Side-chain recognition between a minibinder and an SCP2 domain

The target was an SCP2 domain-containing protein from Myxococcia: MKSVAEFFEKFEKRAAENTDAATAPNAVYQFNITGDGGGEWNLDLKKGKTSEFVSTGTHGSPGATITVSAEDWLGMINGSLNPMQAFMSGKIKIEGDMTLAMSLQQVMNLAQD

The starting design was a 63-residue, three-helix minibinder: SLSEEEIIRKLQNAPFSPDALREALEEYEKAGRRSPRLRRIVEKFRRVYRKMKAAEEEALRRQ

Structure prediction before any mutation:
């Protein structure tokens, strides 16, 4: 994975191929990705969704908001940064329902080979 | 029982979930090892574990 945008594009495609797995969290995630290559994305993973999982911008009522740099996000996706270590060192800020962040690894695996 | 380094590795490589931390913390308690270094590392992860459990309890109340 070379860019944050590429991750979210791949996630949309993979979620559409496996909607039961994609909507297991039954929630909306907001991602505020800082730094070069960052931006705002939201994932609508509520049960019943079959398409349009990913949108750019800020959602009005997310269950959880995750703030992290583009470099650290890609590091976690590419395996060079362990998510538990990133959280412990303050690289990830989680607002809202932390249990949704705990479910996120399974969701992120959909965009990985 | 696990060695000090095995406990540290289990904690540091744990998935971001309370079950993974609980398992590693239980191994720490079972081993009985109390080195100052190990205690400091374990306490950091115990704080994270407590945050995770509190979040689970809050989520259950919303159901």
């Amino acid at each position: 994975m070379k860019s944050v945008a590429e991750f979210f594009e791949k996630f949309e495609k993979r979620a559409a191929e496996n909607t039961d797995a994609a909507t297991a969290p039954n929630a909306v995630y907001q991602f505020n990705i800082t730094g070069d290559g960052g931006g705002e994305w939201n994932l609508d993973l509520k049960k019943g969704k079959t398409s349009e999982f990913v949108s750019t911008g800020t959602h009005g009522s997310p269950g959880a908001t995750i703030t992290v740099s583009a470099e650290d996000w890609l590091g976690m996706i590419n395996g060079s940064l362990n998510p538990m270590q990133a959280f412990m060192s303050g690289k990830i800020k989680i607002e809202g329902d932390m249990t949704l962040a705990m479910s996120l690894q399974q969701v992120m695996n959909l965009a990985q080979d | 029982s696990l060695s000090e380094e095995e406990i540290i590795r289990k904690l540091q490589n744990a998935p971001f979930s309370p079950d993974a931390l609980r398992e590693a913390l239980e191994e720490y308690e079972k081993a009985g090892r109390r080195s100052p270094r190990l205690r400091r590392i374990v306490e950091k992860f115990r704080r994270v574990y407590r945050k995770m459990k509190a979040a689970e309890e809050e989520a259950l109340r919303r159901q």

The target site was largely nonpolar, comprising Pro83, Met84, Phe87, Met88, Ile94, Met98, Ala101 and Met102 alongside polar Asn82, Gln85, Asp97 and Thr99. The binder met it with its helices and the loop after helix 1. All structures and binding outcomes here were computed, and none was measured. Each step mutated the best design so far, called the parent.

Step 1 was A14I/K44R. The binder's loop residue Ala14 had grazed target Asn82 and Met84, and Lys44 in helix 3 had grazed Met88. With these mutations, predicted affinity fell sharply, and the starting design was kept. No reliable bound structure emerged to show which change was responsible.

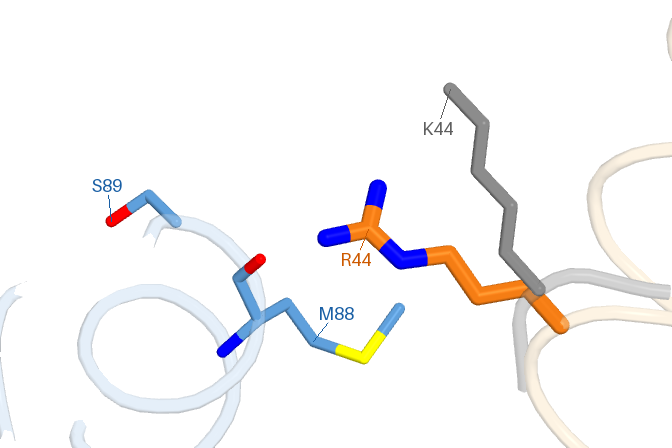
K44R laid onto the parent's pose near target Met88 and Ser89, with the old side chain gray, the new one orange and the target's residues blue. Throughout, dashed lines are the polar contacts of just the one model drawn; the discussion ignores those that don't recur across predictions.

Step 2 was Q12E/A14T/F45Y. Gln12 in helix 1 had rested on target Gln85, Ala14 had brushed Asn82 and Met84, and Phe45 in helix 3 had lain against Met84 and Met88. The combination seemed favorable to predicted binding and became the parent. Glu12 and Thr14 preserved the earlier contacts, while Tyr45 kept both methionines and added a hydrogen bond to Gln85. A ring for the nonpolar surface and a hydroxyl for the neighboring amide offered a plausible explanation, although F45Y was not isolated.

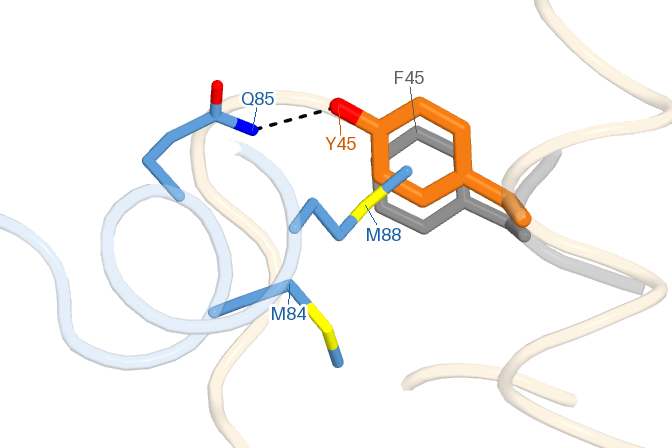
F45Y with target Met84, Gln85 and Met88.

Step 3, Y45T/A55P/E56D, altered helix 3, where Tyr45 had engaged target Met84, Gln85 and Met88, Ala55 had touched Met98, and Glu56 had touched Thr99. The computed verdict was a large loss, and the variant could not be placed with confidence. Threonine probably lacked the ring's reach, and proline may have disrupted the helix.

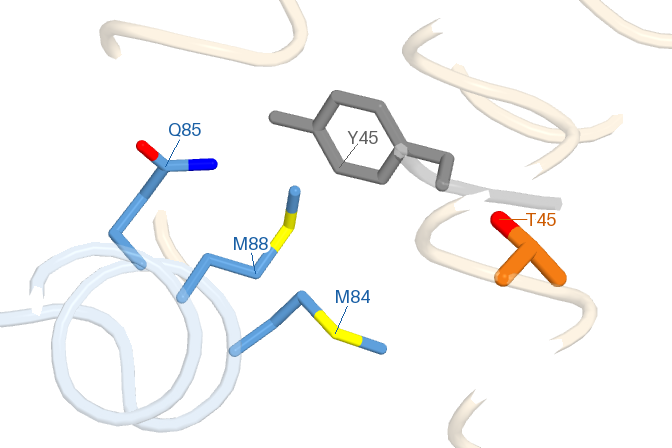
Y45T laid onto the parent's pose, with target Met84, Gln85 and Met88.

Step 4 was T14I/P18A. Thr14 had lightly touched target Asn82 and Met84, and Pro18 in helix 2 had sat against Met102. Checked in silico, the pair looked like an upgrade and was carried forward. Ile14 made a backbone hydrogen bond to Asn82, Ala18 only grazed Met102, and the binder's Glu56 now leaned on that methionine. Since an isoleucine side chain cannot form hydrogen bonds, either mutation may have acted by resettling the loop.

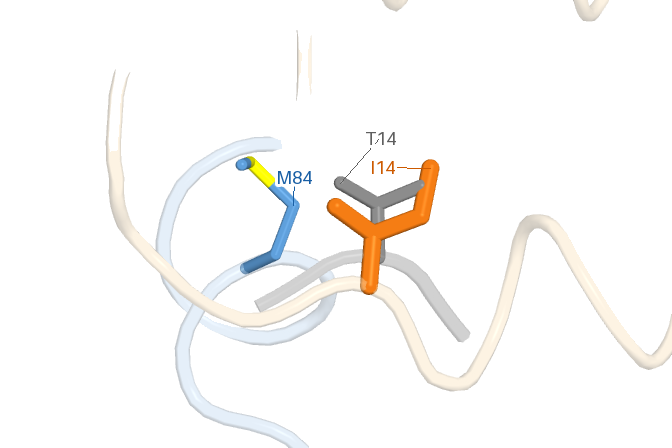
T14I with target Met84.

Step 5, A55L/R62Q, replaced an alanine lying against target Met98 and an arginine forming a salt bridge with Asp97. For this variant, modelled affinity fell far below the parent's, with no dependable complex. Leucine may have crowded Met98, and neutral glutamine could not preserve the charge pair.

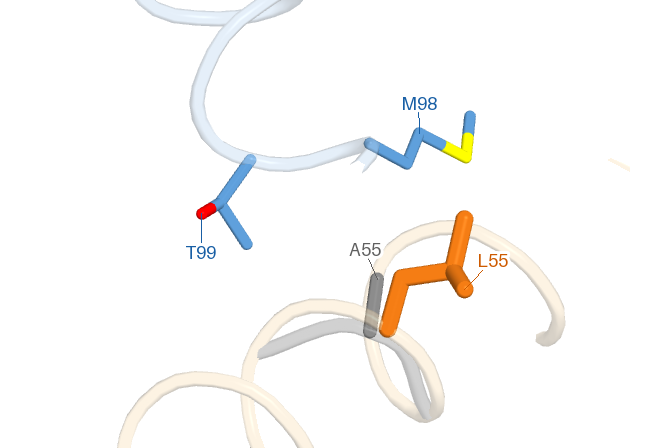
A55L laid onto the parent's pose, with target Met98 and Thr99.

Step 6 was K44V/Y45I/V48H. All three residues had met target Met88, Lys44 only marginally; Tyr45 had also bonded to Gln85, and Val48 had touched Phe87. The predicted consequence was greatly weakened binding and no settled arrangement. Losing the tyrosine and setting polar histidine against a hydrophobic patch were both possible causes.

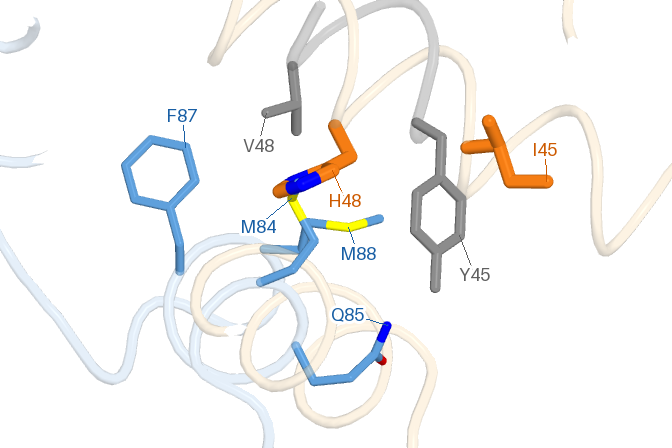
Y45I/V48H laid onto the parent's pose, with target Met84, Gln85, Phe87 and Met88.

Step 7 was F16Y/K44Y. The loop's Phe16 had nestled among target Met84, Phe87, Ile94, Met98 and Met102, while Lys44 had skimmed Met88. With the two tyrosines, expected affinity dropped steeply, and the binder's position became uncertain. Burying a hydroxyl in the nonpolar surroundings of position 16 could have been costly, though K44Y may have contributed.

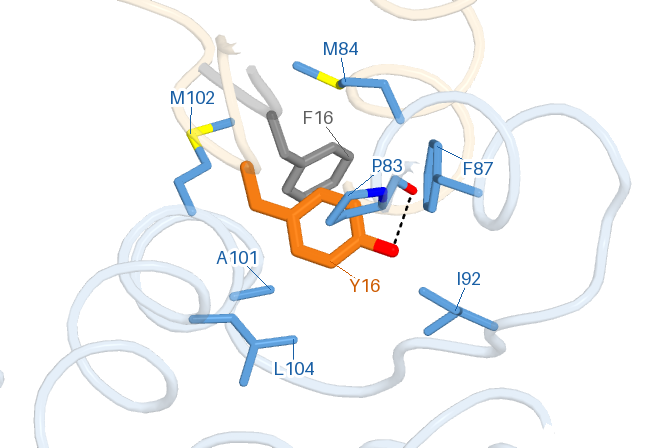
F16Y among target residues including Met84, Phe87, Ala101 and Met102.

Step 8 was K10R/S17D/Y45F. Lys10 had made no lasting target contact, Ser17 in the loop had grazed target Met84, and Tyr45 had engaged Gln85 and Met88. In the parent, these mutations seemed strongly unfavorable to predicted binding, yielding no trustworthy complex. The missing hydroxyl at position 45, or a new charge near Met84, might have been responsible.

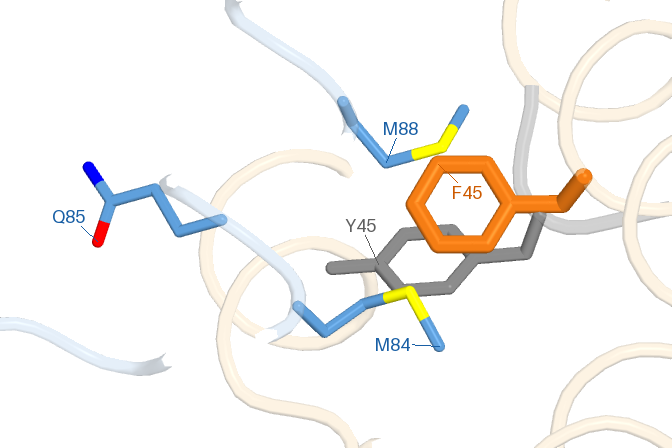
Y45F with target Met84, Gln85 and Met88.

Step 9, E12Q/Y45F, restored two starting residues. Glu12 had rested on target Gln85, and Tyr45 had hydrogen-bonded to it. The modelled verdict was a heavy loss, without a well-defined bound structure. Both substitutions nearly preserved shape, which suggested that the polar chemistry around Gln85 mattered in this parent.

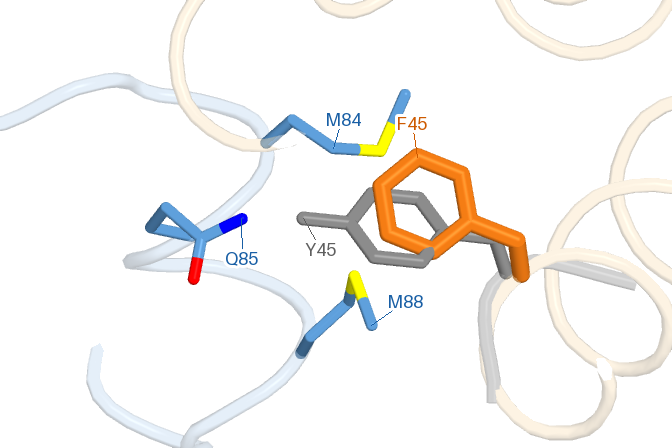
Y45F overlaid on the parent's pose, with target Met84, Gln85 and Met88.

Step 10 was E12S/K44F/A59K. Glu12 had lain against target Gln85, Lys44 had brushed Met88, and Ala59 in helix 3 had brushed Asp97 and Thr99. In silico this looked like a severe downgrade, with no secure placement. Retaining Tyr45 was evidently insufficient, but the contacts did not single out a cause.

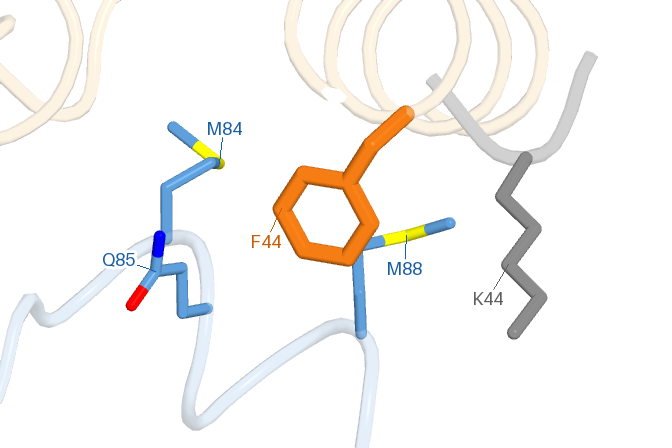
K44F with target Met84, Gln85 and Met88.

Step 11 was L21M/M52Y/E56Y. Leu21 in helix 2 had pressed on target Met84, and Met52 and Glu56 in helix 3 on Met102. Relative to the parent, the variant's predicted affinity fell greatly, and its binding geometry was unresolved. Two aromatic rings may have been too bulky where flexible side chains had fitted around Met102.

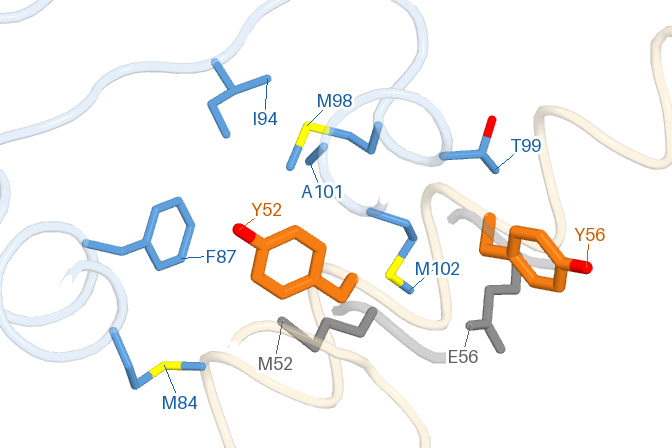
M52Y/E56Y with target residues including Met98, Thr99 and Met102.

Step 12 was R33E/K44R/Y45F. Arg33 in helix 2 had lacked a consistent target partner, Lys44 had grazed target Met88, and Tyr45 had held Gln85 and Met88. The computed consequence was much weaker binding, with no reliable complex. Removal of the hydrogen bond to Gln85 was again a candidate explanation.

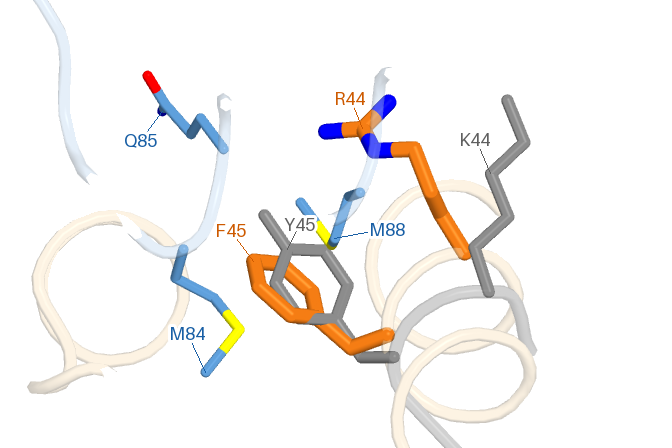
Y45F/K44R with target Met84, Gln85 and Met88.

Step 13 was S17W/A59S/R62A. Ser17 had skimmed target Met84, Ala59 had skimmed Asp97 and Thr99, and Arg62 had paired with Asp97. With these changes, modelled affinity fell sharply and no clear orientation emerged. As in step 5, the salt-bridging arginine was gone, although a bulky tryptophan in the loop could also have interfered.

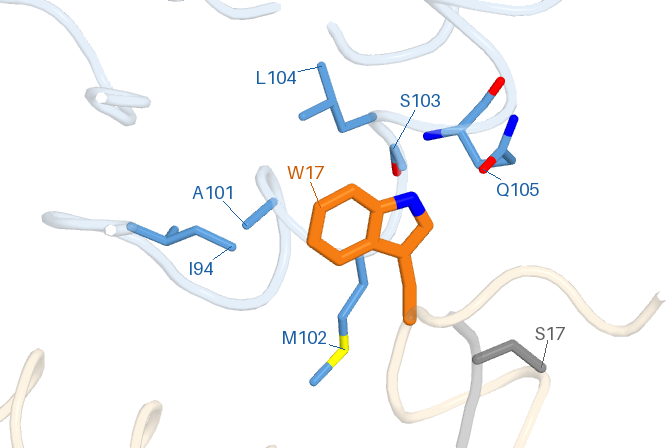
S17W with target residues including Ile94, Ala101 and Met102.

Step 14 was E12Q/F16I/K44L. Glu12 had touched target Gln85, Phe16 had occupied the hydrophobic patch around Phe87 and Ile94, and Lys44 had just reached Met88. The set seemed highly unfavorable to predicted binding and left the complex undefined. Isoleucine, though nonpolar, perhaps could not cover the same surface as a flat ring, but its effect was not separated from the others.

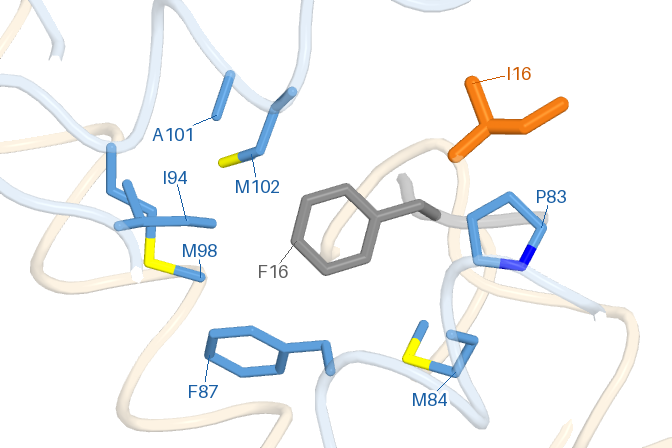
F16I laid onto the parent's pose, among target residues including Met84, Phe87, Ile94 and Met102.

Step 15 was G32A/R33E/K44R. Gly32 and Arg33 in helix 2 had made no persistent target contact, and Lys44 had grazed target Met88. The computed verdict was a gain, and the variant became the parent. Arg44 now lay against Met88, while Ala32 and Glu33 stayed out of the interface. The broad guanidinium group may have covered the methionine better, and alanine may have steadied helix 2. Step 12 had shared R33E/K44R, so the contrast between them lay in keeping Tyr45, adding Ala32, or both.

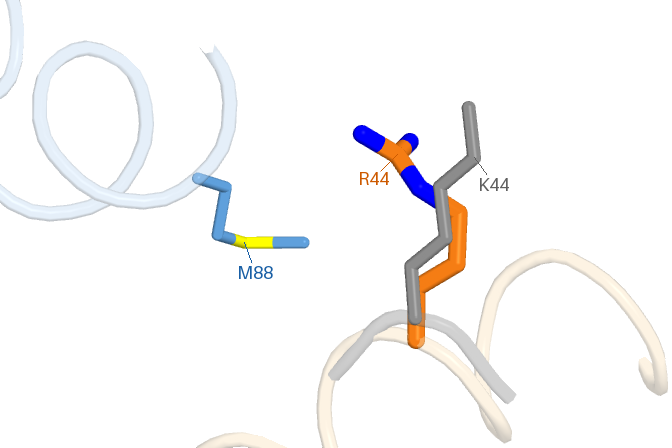
K44R with target Met88.

Step 16 was I14F/P15L/Y45F. Ile14 had made the backbone hydrogen bond to target Asn82, Pro15 had brushed Met84, and Tyr45 had engaged Met84, Gln85 and Met88. Checked computationally, this looked like a major downgrade, with no convincing bound structure. The loop may have changed shape, and like every earlier variant that replaced Tyr45, this one gave up the phenolic hydroxyl.

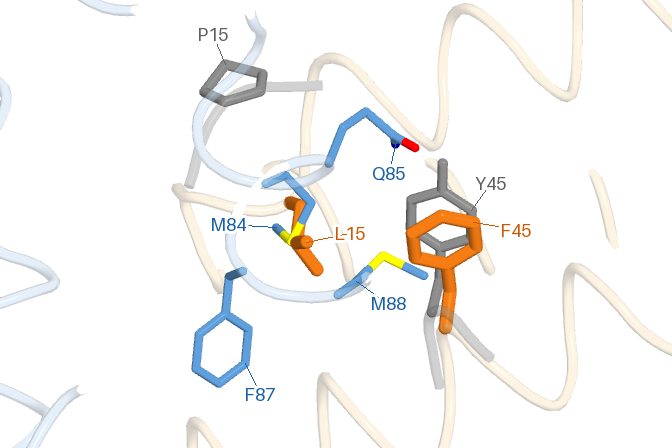
Y45F/P15L laid onto the parent's pose, with target Met84, Gln85, Phe87 and Met88.

The best design came from step 15. It carried Q12E/A14I/P18A/G32A/R33E/K44R/F45Y, had a confidently modelled interface, and was predicted to bind far better than the starting design.

Its sequence was: SLSEEEIIRKLENIPFSADALREALEEYEKAAERSPRLRRIVERYRRVYRKMKAAEEEALRRQ

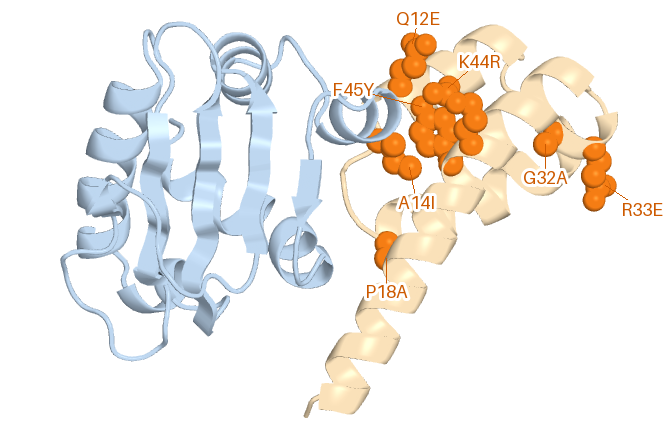
The final complex, with the target pale blue, the binder pale orange and the side chains that differ from the start as orange spheres.

The predictions favored a binder that covered the target's methionine-rich surface and paired with its polar neighbors. Phenylalanine at position 16 lay against target Met84, Phe87, Ile94 and Met102. Nonpolar Leu21, Val48 and Met52 extended the cover, and the long side chains of Arg44, Lys51 and Glu56 rested on target Met88, Met98 and Met102, respectively. The favored polar arrangement put Tyr45 and Glu12 at target Gln85, a backbone hydrogen bond between Ile14 and target Asn82, and Arg62 opposite target Asp97.

The predictions disfavored variants that replaced Phe16, Tyr45 or Arg62, or that put histidine at 48, proline or leucine at 55, or tyrosines at 52 and 56, although none of these changes was tried alone. Context also mattered: Ile14 and Arg44 together were strongly disfavored in the starting design, yet both belonged to the best one.